The target is beta-L-arabinobiosidase (hypBA2) from Bifidobacterium longum subsp. longum.

Target sequence, possibly a single domain of the protein: TNVDSASKSTTNVAKDADVTGTTYAEKDTNYPAKNAVDGKTVMESFWGTKGSENKTDTLNIKFKDGKQKIDDIRLYFYQSSSSQTISGYAEPANYKLEYQKDDGTWAPIADQVRTPNYAGANYNRIQFTPVETTTIRVTFTPQAGMAVGVKEIEAYNT

Starting antibody Fv, with heavy (H:) and light (L:) chains each numbered sequentially: VH: QVQLVQSGAEVKKPGASVKVSCKAFGYTFTGRHMHWVRQAPGQGLEWVGWIQPFSGNTNYAQKFQGRVTMTRDTSISTAYMELSRLRSDDTAVYYCARIWFAVDAFDIWGQGTMVTVSS VL: DIQMTQSPSSVSASVGDRVTIACRASESIWLYLNWYQQRPGKAPQLLIYAASRLQSGVPSRFSGSGSGTDFTLTINSLQPEDFATYYCQQSWTYPWTFGGGTKLEIK

All structures and binding effects here come from computation, not from measurement.

Q: What's the verdict on L:W96H, in CDR-L3?

A: Unfavourable, with weaker binding predicted than for the starting design, which remains the baseline. The tryptophan only grazes target N94, yet with histidine in its place the antibody has no reliable modelled pose. The large ring may help support the loop, but so faint a contact does not explain the loss.

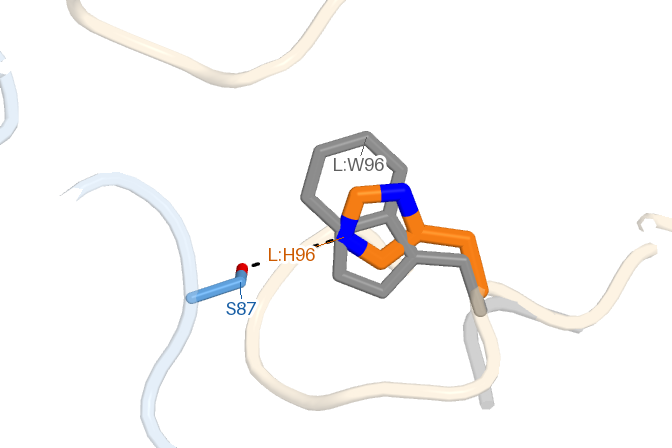
L:W96H near target S87, with the old binder laid onto the new pose, the old side chain in gray, the new one in orange and the target residue in blue. The close-ups each come from a single predicted structure, whose polar contacts are dashed; only those that persist from model to model count as bonds in the text.

Q: Would H:N57H, in CDR-H2, be expected to disrupt binding to the target?

A: No, predicted binding looks undisturbed. The asparagine brushes target E91 and Q143, while the histidine makes no lasting contact. Elsewhere, H:H33 gains packing on target Y118, and H:W100 and H:A102 engage target A110. In exchange, H:W50, H:F101 and L:Y94 lose their packing on target A93, Y118 and T141, respectively. These shifts seem to cancel, and the baseline keeps its asparagine.

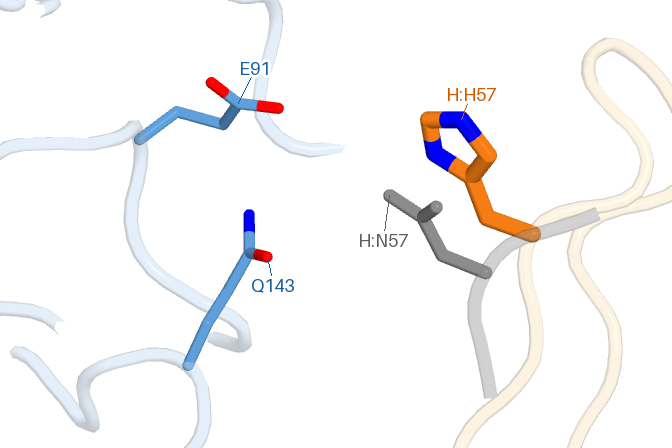
H:N57H with target E91 and Q143.

Q: Is the CDR-L3 variant L:W96T predicted to bind less well than the baseline?

A: Yes, weaker binding is predicted, and the mutation is dropped. A short, branched side chain replaces the tryptophan that skims target N94, and no dependable pose emerges. Threonine can form hydrogen bonds, but it probably lacks the reach to use them here and leaves much of the ring's space empty.

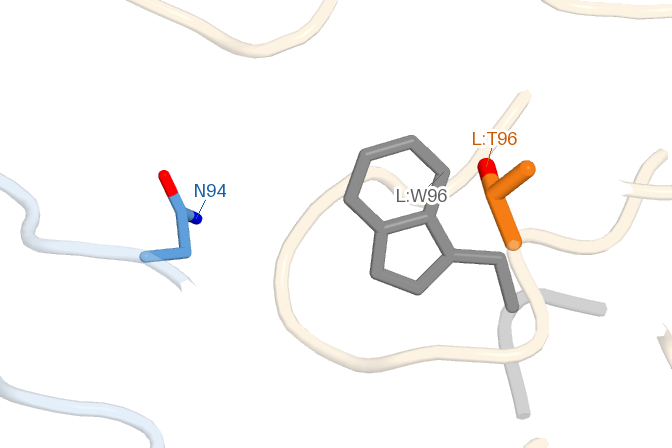
L:W96T with target N94.

Q: What's the verdict on L:W96Y, at the same position?

A: Strongly favourable: predicted binding improves greatly, and this variant becomes the baseline. Where tryptophan hardly meets target N94, tyrosine hydrogen bonds to both N94 and K96 of the target. New packing also appears between H:V103 and target P108, L:W30 and target R137, and L:L31 and target A107. A likely reading is that tyrosine preserves aromatic bulk while carrying a hydroxyl out to polar partners that histidine and threonine are too short to reach.

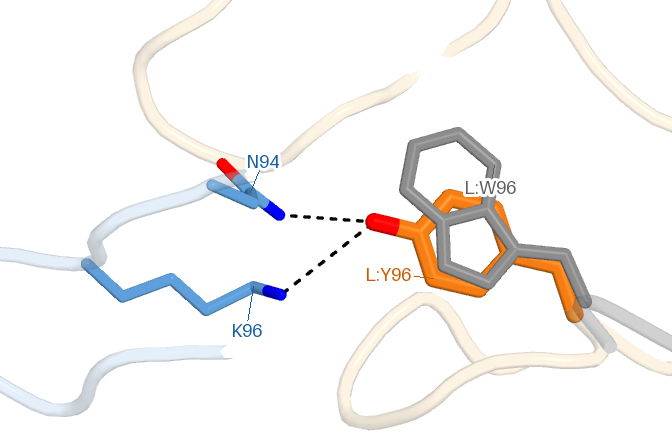
L:W96Y with target N94 and K96.

Q: Would L:Y96L, placing leucine at this CDR-L3 site, be expected to disrupt binding?

A: Yes, binding is predicted to suffer badly, so tyrosine stays. Leucine's side chain cannot make the hydrogen bonds to target N94 and K96, and the complex can no longer be modelled with confidence. Hydrophobic bulk alone appears to be a poor match for an amide and a charged amine.

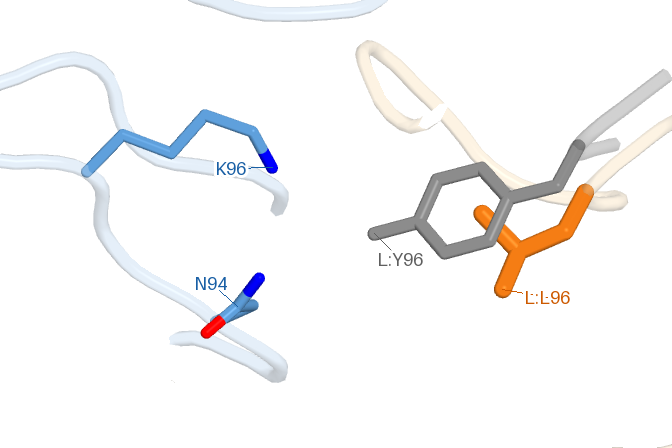
L:Y96L with target N94 and K96.

Q: Is the CDR-H1 variant H:R32W expected to bind less well than the baseline?

A: No, comparable binding is expected, and the baseline is unchanged. Arginine has no stable target contact, whereas tryptophan rests against target N117, whose backbone also gains a hydrogen bond with that of H:G31. H:H33 picks up target Y118, and H:F101 picks up target Q112. Apparently offsetting this, the variant loses the hydrogen bonds from H:D104 to target N94 and from the L:W92 backbone to target K96, along with the packing of L:W30 on target R137.

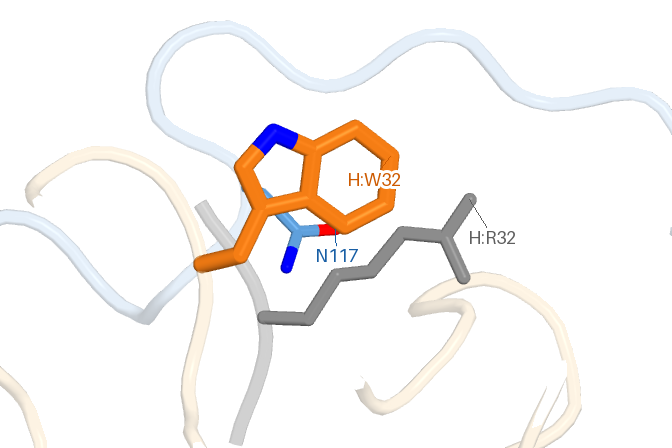
H:R32W with target N117.

Q: What's the verdict on L:W30E, in CDR-L1?

A: Neutral. Predicted binding is essentially unchanged, and the mutation is not kept. Tryptophan lies against target W106 and R137. Glutamate instead forms a salt bridge with that arginine, but also brings its negative charge close to target E98, so repulsion may cancel the attraction. Hydrogen bonds are traded too: L:Y32 gains one to target E98 and L:Y94 one to target N94, while L:Y96 loses its bonds to target N94 and K96 and H:D104 its bond to target N94.

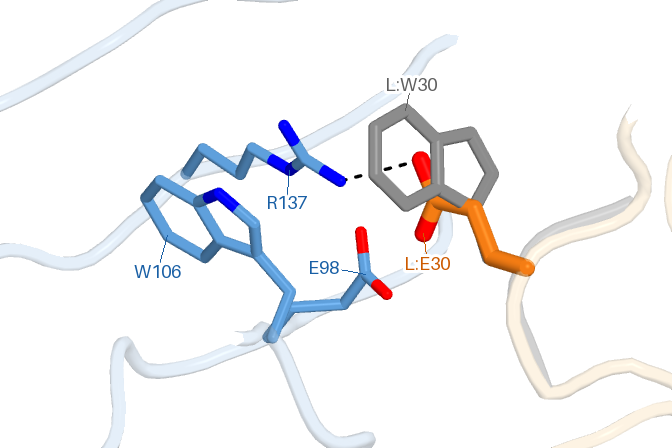
L:W30E with target E98, W106 and R137.

Q: Would H:R32H, in CDR-H1, be predicted to disrupt binding?

A: No, modelled binding is about the same, and the baseline stands. Unlike arginine, histidine both touches and hydrogen bonds to target N117, and H:F101 gains packing on target N94, Y95 and A119. However, H:V103 leaves target P108, L:W30 leaves target R137, and H:D104 loses its hydrogen bond to target N94. A good local contact need not improve the interface as a whole.

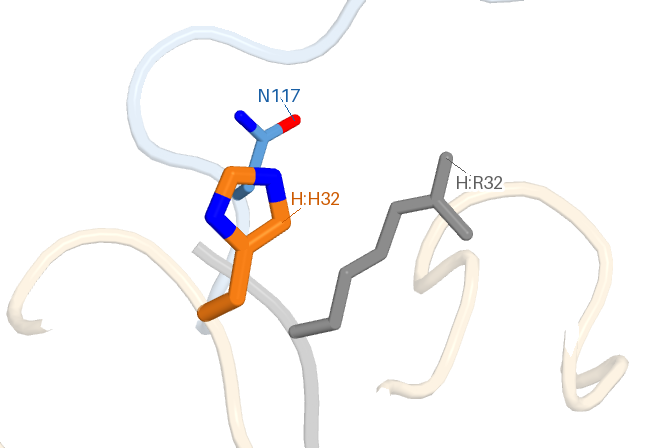
H:R32H with target N117.

Q: Is weaker binding predicted for L:W92F, in CDR-L3?

A: Yes, much weaker binding is predicted, and tryptophan is retained. L:W92 sits against target K96 and T139, and its backbone hydrogen bonds to the lysine. With phenylalanine, no trustworthy pose is found. The swap keeps an aromatic ring, but the broader indole may be needed to cover both the lysine's hydrocarbon stem and the nearby threonine.

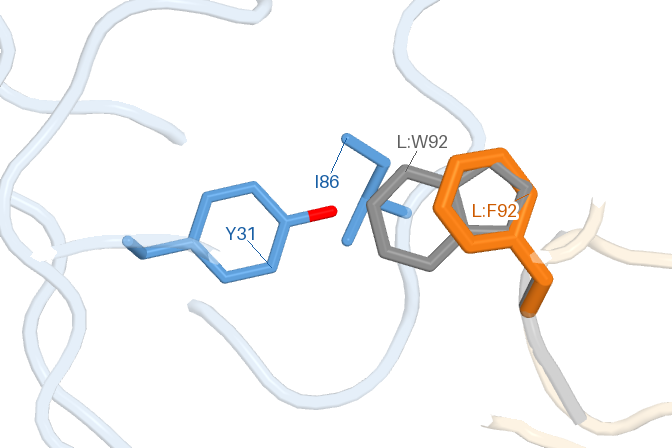
L:W92F with target Y31 and I86, the old binder laid onto the new pose.

Q: What's the verdict on H:R32Y, in CDR-H1?

A: Favourable: predicted binding improves, and the mutation joins L:W96Y in the baseline. Tyrosine settles against target N117, which arginine does not hold. The H:G31 backbone gains a hydrogen bond to the same residue and L:Y94 gains one to target N94, although the L:W92 backbone loses its bond to target K96.

Tryptophan and histidine also reach target N117, so that contact alone cannot explain the gain. Tyrosine may simply fit with less disturbance, since it spares the H:D104 and L:W30 contacts that both other rings give up.

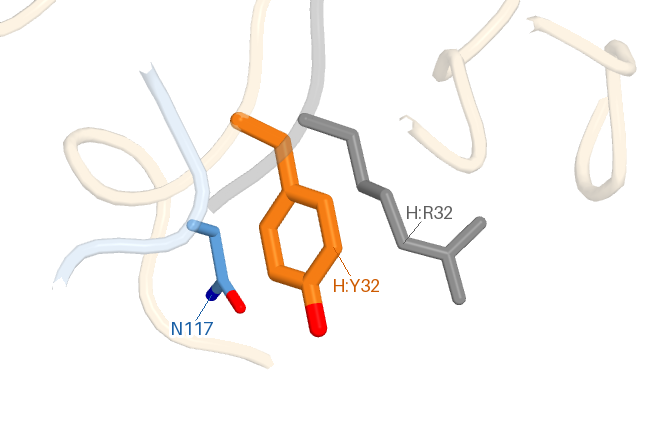
H:R32Y with target N117.

Q: Would L:P95I, in CDR-L3, be expected to disrupt binding to the target?

A: Yes, the predicted disruption is severe, and proline stays. It has no persistent target contact, yet the isoleucine variant lacks a credible pose, so direct contacts offer no explanation. Proline restricts the backbone, and here it plausibly shapes the loop that presents L:W92, L:Y94 and L:Y96 to the target.

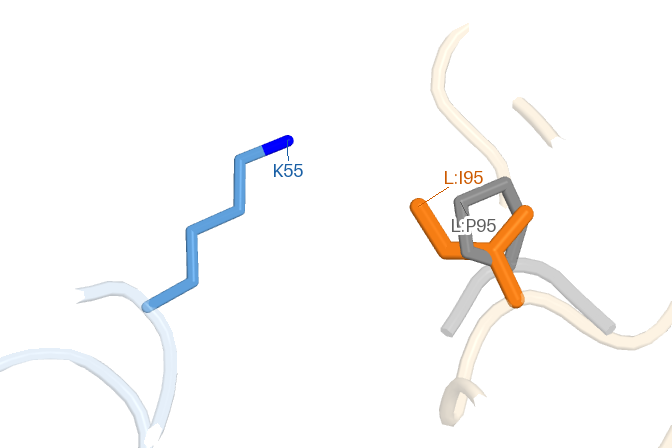
L:P95I with target K55.

Q: Would the CDR-H3 variant H:F101Q be expected to bind less well than the baseline?

A: No, comparable binding is predicted, and the variant is set aside. Phenylalanine leans on target R114 and N117. Glutamine lies against target N117 and Y118 and hydrogen bonds to the backbone of target A93, while its own backbone bonds to target R114 and N117.

Further contacts form between H:A102 and target R114, L:Y32 and target E98, and L:T93 and target K55. Others disappear, between H:G31 and target N117, H:F54 and target Y118, and L:R53 and target A110. The new hydrogen bonds may only repay these losses and the cost of taking an amide out of water.

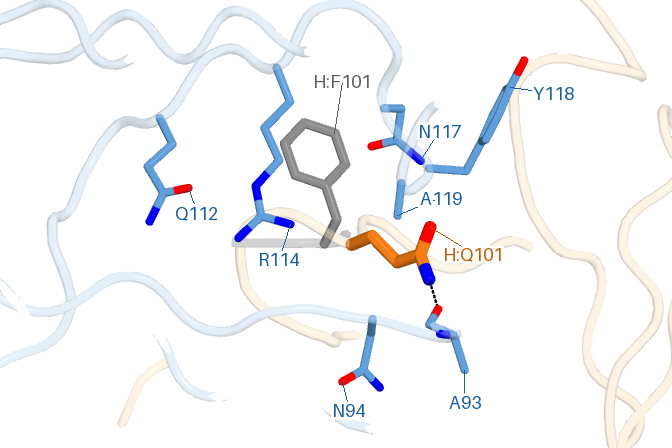
H:F101Q with target residues including A93, R114, N117 and Y118.

Q: What's the verdict on H:F101H, at the same position?

A: Strongly favourable: computed binding is far better, and the mutation enters the baseline. The ring's packing shifts from target R114 and N117 to target N117 and Y118. L:T93 gains contact with target K55, while the H:G31 backbone loses its hydrogen bond to target N117. Glutamine shows these changes too without a net benefit, so contacts do not fully explain the result. Perhaps this loop suits a side chain that is both flat and polar, whereas phenylalanine lacks the polarity and glutamine the rigid ring.

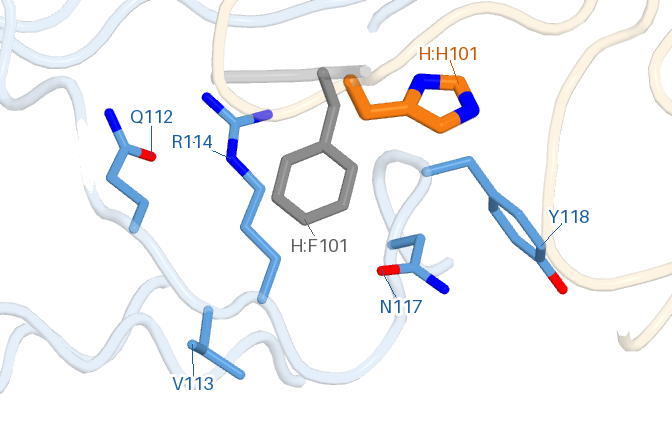
H:F101H with target Q112, V113, R114, N117 and Y118.

Q: Would L:A50I, in CDR-L2, be expected to disrupt binding?

A: No, predicted binding holds about level, and the baseline keeps alanine. That small side chain scarcely reaches target P108, while isoleucine fits against target P108 and A110. L:R53 also gains a salt bridge with target D111, and L:Y94 meets target A93. Yet H:H33, L:L31 and L:T93 lose their packing on target Y118, A107 and K55, respectively, so the added bulk seems merely to redistribute contact.

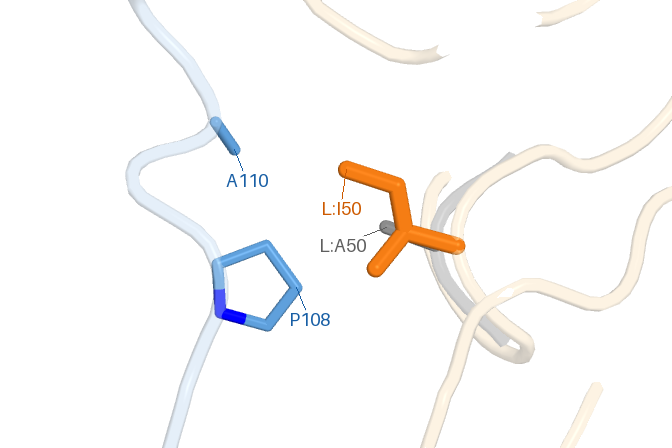
L:A50I with target P108 and A110.

The best design overall carries L:W96Y, H:R32Y and H:F101H. It is predicted to bind far better than the start, and its interface is modelled with confidence.

Its sequence is: VH: QVQLVQSGAEVKKPGASVKVSCKAFGYTFTGYHMHWVRQAPGQGLEWVGWIQPFSGNTNYAQKFQGRVTMTRDTSISTAYMELSRLRSDDTAVYYCARIWHAVDAFDIWGQGTMVTVSS VL: DIQMTQSPSSVSASVGDRVTIACRASESIWLYLNWYQQRPGKAPQLLIYAASRLQSGVPSRFSGSGSGTDFTLTINSLQPEDFATYYCQQSWTYPYTFGGGTKLEIK

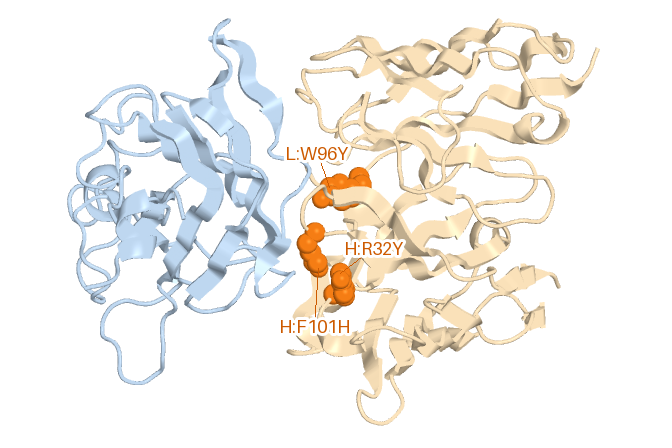
The whole final complex, with the target in pale blue, the binder in pale orange and the side chains that differ from the start as orange spheres.

Against the target strand bearing N94 and K96, the predictions favour a CDR-L3 with particular aromatic residues: L:Y96 to offer a hydroxyl to target N94, and L:W92 to cover target K96 and T139. They also favour keeping L:P95, probably for loop shape. In the final model, target K96 also forms a salt bridge with H:D104 and a hydrogen bond with the L:S91 backbone, though no variant tests those two positions. At the target loop bearing N117 and Y118, the preference is for polar rings, specifically H:Y32 and H:H101.

The changes to avoid, by these predictions, are histidine, threonine or leucine at L:96, phenylalanine at L:92 and isoleucine at L:95. H:57, L:30 and L:50 each tolerate the one substitution tried, but neither a salt bridge placed beside a like charge nor extra hydrophobic bulk brings a predicted gain when other contacts are lost in return.